# Substitutions in a nanobody against a Morganella Sel1 repeat protein

The starting design is a 120-residue nanobody set against the helices and loops of a Sel1 repeat family protein from Morganella, mainly through CDR2. All structures and binding effects are computed, not measured.

Target sequence: MQNIELLNIKAIQGETNAQFLLGTLYLTGRYGVKKDIEKGKYYLRIAAGKGDSDAKRFLALQYYNEKDYIEFLTLFYEYCRDIIEQSAE

Starting binder sequence: EVQLVESGGGLVQPGGSLRLSCAASGFIMSFYFLAWFRQAPGKEREFVAESPRPDATLYGASVVGRFTMSRDDSKNTVYLQMNSLRAEDTAVYYCAALLQGTTDDEPYYWGQGTLVTVSS

Backbone model:
């Protein structure tokens, strides 16, 4: 898929949507991207650190699958708090 | 129970535009990757676009710059705006949904398809 190089450039430039997309692609290994869980987590952590609620959800799911329940609960709690705050606004 | 119903296909001239819609029901859209695929006669199904959420979309190389996918999770609807259509875009277009997850090999749910014909 020819868009991966452009997506990489945007992610390096700090575009949160690009970091989120690239992270999800590395976690799943779709569309010609070789699955790389550590790269996926790397980009999702960056997006989550910027407040990306979906990145927190994806990371939480990955930590749950790894049986790392402390990290899962931490991120899932942050995700739920984000959703509640977004609904209140 | 899961249903995806495409609409908006038809006959259009080269260079023209067409907008496809996909009505989704039976699932919570925000937990799914939504996608468009297409299949031309005698060819394998081809990836067109995928969106894990509104405002985040990945496109196939053959359509980037010409097609725009969007999703409106509040209306359970997915859209594909197709501009600068070419004869090579003639295909049955399918809406698809895939549960977001990292360890499950979940199959795509598929709509019935809508035919787009680009012909002068």
């Amino acid at each position: 898929m020819q868009n991966i190089e452009l997506l990489n450039i945007k992610a390096i430039q700090g575009e949160t949507n690009a970091q989120f997309l690239l992270g999800t692609l590395y976690l799943t290994g779709r569309y010609g991207v070789k699955k790389d869980i550590e790269k996926g987590k790397y980009y999702l952590r960056i997006a989550a650190g910027k407040g990306d609620s979906d990145a927190k959800r994806f990371l939480a799911l990955q930590y749950y699958n790894e049986k790392d329940y402390i990290e899962f609960l931490t991120l899932f709690y942050e995700y739920c708090r984000d959703i509640i705050e977004q609904s209140a606004e | 129970e899961v249903q995806l119903v495409e609409s908006g296909g038809g006959l259009v001239q080269p260079g023209g535009s067409l907008r496809l819609s996909c009505a989704a029901s039976g699932f919570i859209m925000s937990f799914y990757f939504l996608a468009w695929f297409r299949q031309a006669p005698g060819k394998e199904r081809e990836f067109v676009a995928e969106s894990p959420r509104p405002d985040a979309t990945l496109y196939g190389a053959s359509v980037v710059g010409r097609f725009t996918m969007s999703r409106d999770d509040s209306k359970n609807t997915v859209y594909l705006q197709m501009n600068s259509l070419r004869a090579e875009d003639t295909a049955v277009y399918y809406c698809a949904a895939l549960l977001q997850g990292t360890t499950d090999d979940e199959p795509y749910y598929w709509g019935q398809g809508t035919l787009v014909t680009v012909s002068s």

Numbering is sequential along each chain, not by an antibody scheme. Binder P52, A56 and L58 cover a hydrophobic surface that includes target F20, L21 and L25. Binder R53 pairs with target D52 and D54, binder E50 engages target R30 and Y31, and binder Q100 meets target R57 and F58. Each design modifies the reference, the best binder so far.

## Design 1: T103->Y/Y108->F

In CDR3, T103 has no stable target contact, while Y108 hydrogen-bonds to target Y31. The predicted effect of T103->Y/Y108->F on binding is neutral, and the reference stands.

Binder F108 lacks the hydroxyl for that bond and only grazes target R30. New packing of binder Y103 on target T28 and binder F37 on target Y31 may offset the loss.

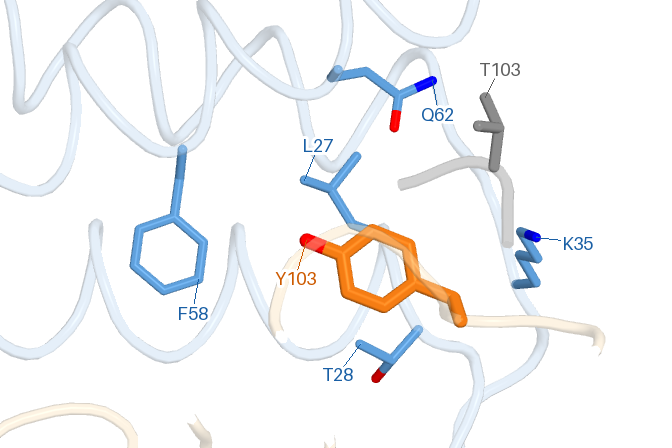
T103->Y near target L27, T28 and K35, with the old binder laid onto the new pose (old side chain gray, new orange, target residues blue). Dashes in these pictures mark polar contacts in a single prediction; the text counts only contacts that most of the models share.

## Design 2: I28->T/L58->V

Binder I28 in CDR1 makes no lasting contact, and L58 in CDR2 rests on target M1, L25 and Y31. I28->T/L58->V is predicted to favor binding, and this design becomes the reference.

Binder T28 remains free, V58 keeps only target L25, and some packing elsewhere disappears. The contacts do not explain the gain.

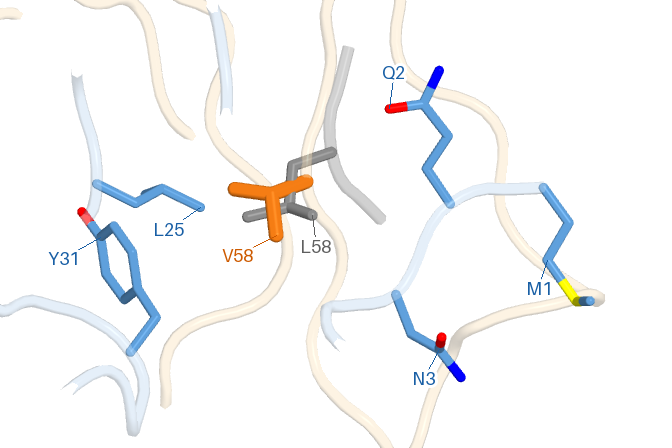
L58->V beside target M1, L25 and Y31.

## Design 3: P52->W/A56->Q/D104->Q

In CDR2, P52 lies against target F20 and L21, and A56 brushes target L21. In CDR3, D104 forms a salt bridge with target K35. The P52->W/A56->Q/D104->Q variant's modelled grip is far looser than before, so it is dropped.

No reliable pose emerges. Larger side chains may crowd the hydrophobic surface, although removing the charge at binder position 104 could also contribute.

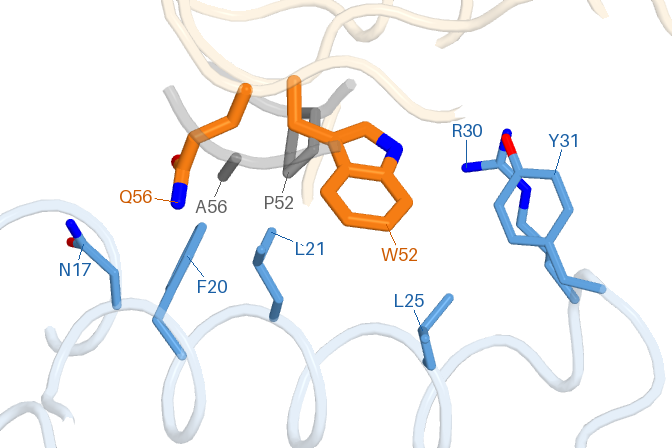
P52->W/A56->Q with target N17, F20, L21 and L25.

## Design 4: R53->W/Y59->H

In CDR2, R53 pairs with target D52 and D54, hydrogen-bonds to N17 and leans on F20. Binder Y59 has no steady partner. R53->W/Y59->H likely makes a much poorer binder than the reference and is not kept.

The variant cannot be placed with confidence. Tryptophan cannot replace arginine's salt bridges to the acidic patch, which is the probable cause, though the substitutions are not tested separately.

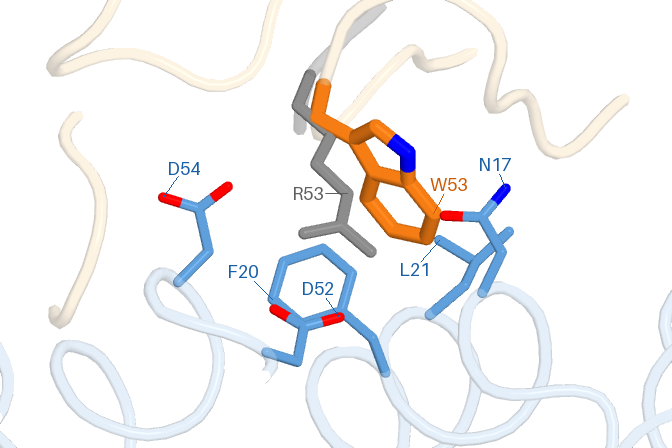
R53->W laid onto the earlier design's pose, near target N17, F20, D52 and D54.

## Design 5: S30->R/D105->E

Binder S30 in CDR1 lightly touches target R57, and D105 in CDR3 has no regular contact. The binder with S30->R/D105->E is a stronger predicted hit and replaces the reference.

Binder R30 forms a salt bridge with target D54, despite the like charge of target R57 nearby, while binder E105 stays unengaged. The added pairing with the acidic patch plausibly helps, as may renewed packing by binder F33, R53 and A56.

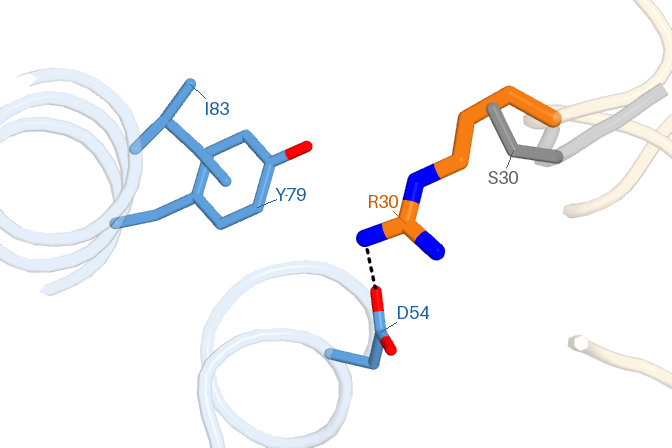
S30->R with target D54, Y79 and I83.

## Design 6: F31->Y/T57->E

Binder F31 in CDR1 lies against target R57, and binder T57 in CDR2 skims target Q2 and L21. With F31->Y/T57->E, predicted affinity decreases, and the reference is retained.

The new tyrosine still meets target R57, the glutamate grazes target L21, and binder Y108 loses a hydrogen bond to target R30. Placing a charge beside leucine may be costly, but either substitution could be responsible.

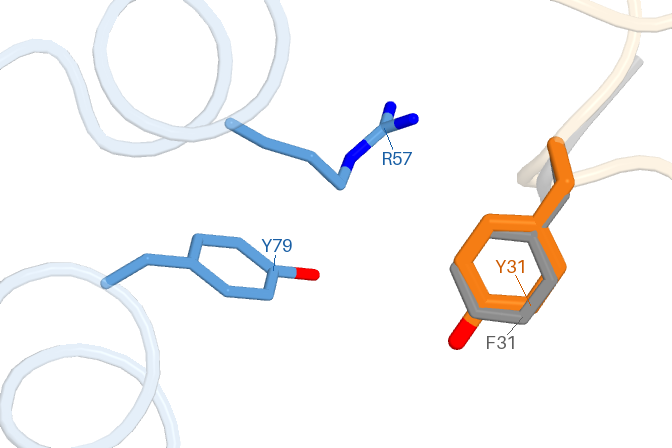
F31->Y beside target R57 and Y79.

## Design 7: F33->D/P52->V/T103->P

Binder F33 in CDR1 packs against target R30 and F58, binder P52 covers target F20 and L21, and binder T103 is free. The computed effect of F33->D/P52->V/T103->P on binding is positive, and all three carry forward.

Binder D33 forms a salt bridge with target R30, and binder V52 reaches target F58 as well as F20 and L21. Binder P103 has no steady contact. Charge pairing and a fuller fit to the hydrophobic surface may both contribute.

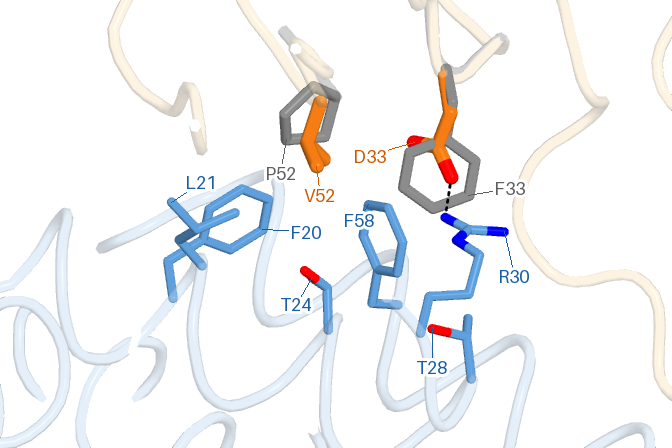
F33->D/P52->V among target F20, L21, R30 and F58.

## Design 8: T57->I/L98->F

Binder T57 has only glancing contact with target N3 and L21, as does L98 in CDR3 with target R30. T57->I/L98->F within the binding region is expected to favor binding, giving a new reference.

Binder I57 remains peripheral, while F98 packs against target R30. Binder F37 and Y59 gain packing on target Y31 and M1, respectively, although binder V58 and Y108 lose contacts with target Y31. An aromatic ring suits arginine's flat, charged group, which may explain the gain.

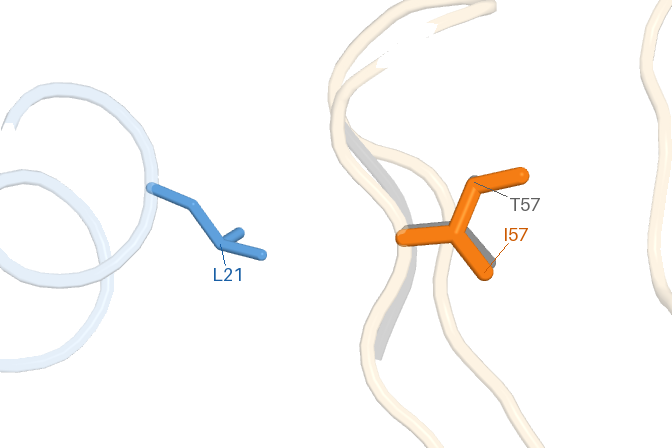
T57->I next to target L21.

## Design 9: D33->P/R53->M

Binder D33 pairs with target R30, and binder R53 engages target N17, F20, D52 and D54. The D33->P/R53->M variant's predicted grip is much looser than before, and the reference holds.

Modelling finds no dependable pose. Both side chains lose their charge, and proline may distort the backbone. Together with design 4, this suggests that the acidic patch needs binder R53.

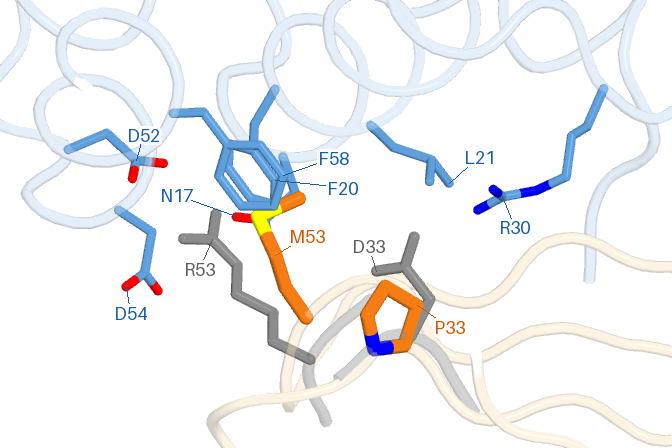
D33->P/R53->M laid onto the earlier design's pose, with target R30, D52 and D54.

## Design 10: D33->L/P103->K

Binder D33 is salt-bridged to target R30, while P103 in CDR3 just reaches target N65. D33->L/P103->K is predicted to give a far poorer binder and is set aside.

Binder L33 has no stable partner, K103 only brushes target N65, and binder F37, V52 and V58 each lose packing. The missing salt bridge may matter, as may a poor fit of leucine or a positive charge near target K35.

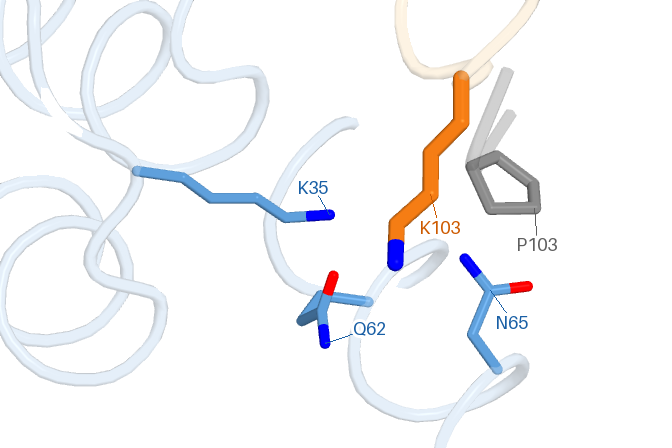
P103->K near target K35, Q62 and N65.

## Design 11: F98->D/Q100->E/E105->Q

In CDR3, F98 rests on target R30, Q100 hydrogen-bonds to target R57 and contacts F58, and E105 skims target T28 and K35. The binder with F98->D/Q100->E/E105->Q is a much weaker predicted hit and is discarded.

Binder D98 and E100 form salt bridges with target R30 and R57, respectively, and binder Q105 makes a backbone hydrogen bond with target R30. However, binder D33 loses its bridge and V58 its packing. The new charge pairs may not repay the cost of desolvating the acids and removing the ring.

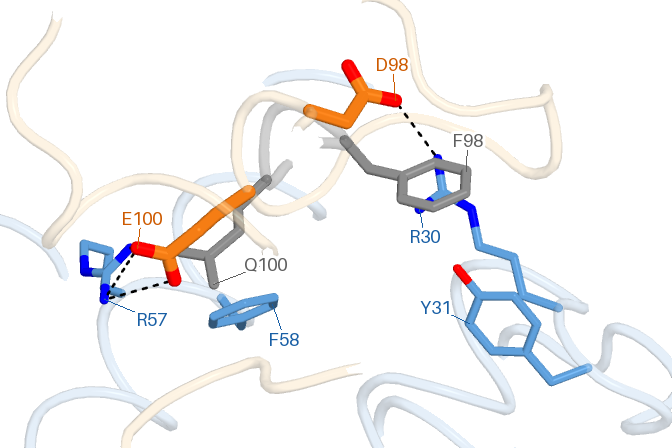
F98->D/Q100->E with target R30, Y31, R57 and F58.

## Design 12: D33->S/V58->I/F98->M

Binder D33 and F98 both engage target R30, and binder V58 sits against target N3 and I4. With D33->S/V58->I/F98->M, computed affinity falls far below that of the reference, which stays.

Binder S33 makes no lasting contact, M98 scarcely reaches target R30, and I58 shifts to target Y31. Binder R30 also loses its bridge to target D54. Weakening both the ionic and aromatic contacts of target R30 may be responsible, but the larger residue at binder position 58 could share the blame.

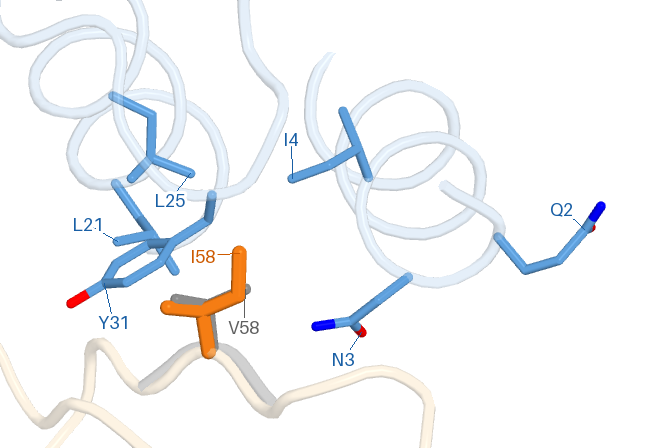
V58->I among target N3, I4, L25 and Y31.

## Design 13: L99->R/G101->E

In CDR3, L99 has no consistent contact, and G101 makes a backbone hydrogen bond with target N65. The predicted effect of L99->R/G101->E on binding is positive, and the design becomes the reference.

Binder R99 only grazes target R30, and E101 lightly meets target L61 and N65. Elsewhere, binder P103 settles on target T28, and binder I57 and D104 gain backbone hydrogen bonds with target Q2 and R30, respectively. The benefit may therefore be indirect, through a change in loop shape.

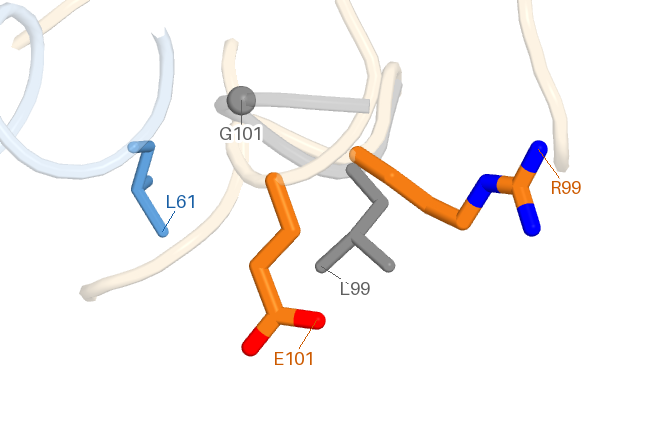
L99->R/G101->E with target L61.

## Design 14: D33->S/E105->P

Binder D33 pairs with target R30, and binder E105 lies at the edge of target T28, G29 and R30. D33->S/E105->P has a neutral influence on modelled binding, leaving the reference unchanged.

Binder S33 and P105 both skim target R30, and P105 also brushes target T28. The salt bridge appears dispensable in this background, so D33->S alone may not explain design 12.

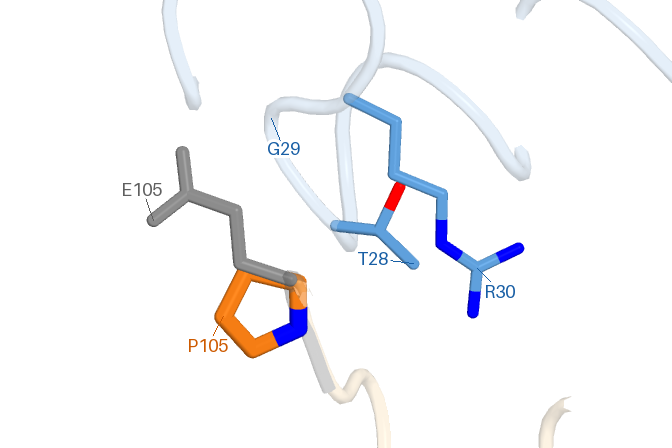
E105->P beside target T28, G29 and R30.

## Design 15: V58->E/Y59->N

In CDR2, V58 contacts target N3 and I4, while Y59 lies on target M1 and Q2 and bonds backbone to backbone with the latter. The V58->E/Y59->N variant's computed grip is far looser than before, and it is not adopted.

Binder E58 makes only faint contacts, including target I4, L21 and L25, and N59 makes a backbone hydrogen bond with target N3. Binder I57 loses its bond to target Q2. Polar replacements probably suit this partly hydrophobic surface poorly.

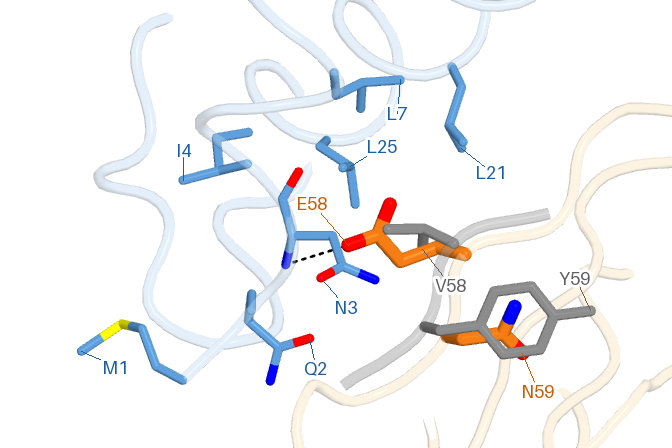
V58->E/Y59->N near target M1, Q2, N3 and I4.

## Design 16: R30->I/D33->T

Binder R30 pairs with target D54 close to target R57, and binder D33 pairs with target R30. R30->I/D33->T is predicted to be on par with the reference, which is kept.

Binder I30 and T33 make only marginal contact with target R57 and R30, respectively, and binder F31 loses its packing. Neither salt bridge seems essential here, perhaps because relief of repulsion from target R57 compensates.

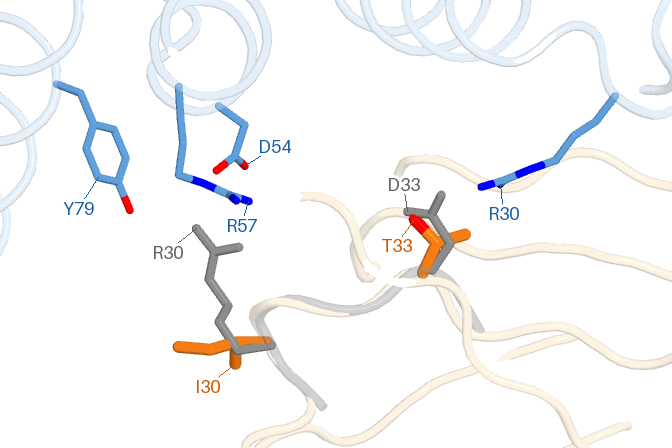
R30->I/D33->T with target R30, D54 and R57.

## The resulting binder

Design 13 is the best overall, with a confidently modelled interface and far better predicted binding than the start. It carries I28->T/S30->R/F33->D/P52->V/T57->I/L58->V/L98->F/L99->R/G101->E/T103->P/D105->E.

Final binder sequence: EVQLVESGGGLVQPGGSLRLSCAASGFTMRFYDLAWFRQAPGKEREFVAESVRPDAIVYGASVVGRFTMSRDDSKNTVYLQMNSLRAEDTAVYYCAAFRQETPDEEPYYWGQGTLVTVSS

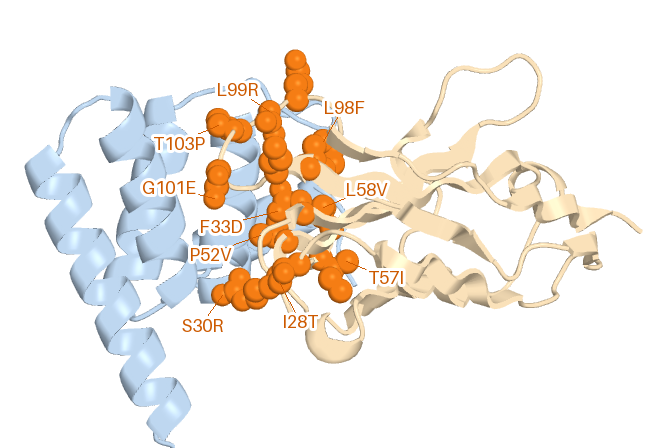
The whole final complex, with the target pale blue, the binder pale orange and side chains that differ from the start as orange spheres.

## What this target wants from a binder

Because substitutions come in groups, preferences at single positions are inferences. In CDR2, the predictions favor arginine at 53 against target D52 and D54, and compact nonpolar residues at 52 and 56 over target F20 and L21. They also favor valine at 58 and tyrosine at 59 along the target's N-terminus.

Around target R30 and Y31, the favored design has an aromatic residue at binder position 98, supported by binder E50, F37 and F47, which are never varied. Binder Q100 holds target R57 and F58. With this interface in place, binder position 33 accepts aspartate, serine or threonine, and position 30 accepts arginine or isoleucine.

The predictions disfavor designs that replace binder R53, add bulk at 52 and 56, put leucine or proline at 33, or introduce acids at 57, 58 or the 98 and 100 pair. They favor preserving close packing over trading it for extra salt bridges.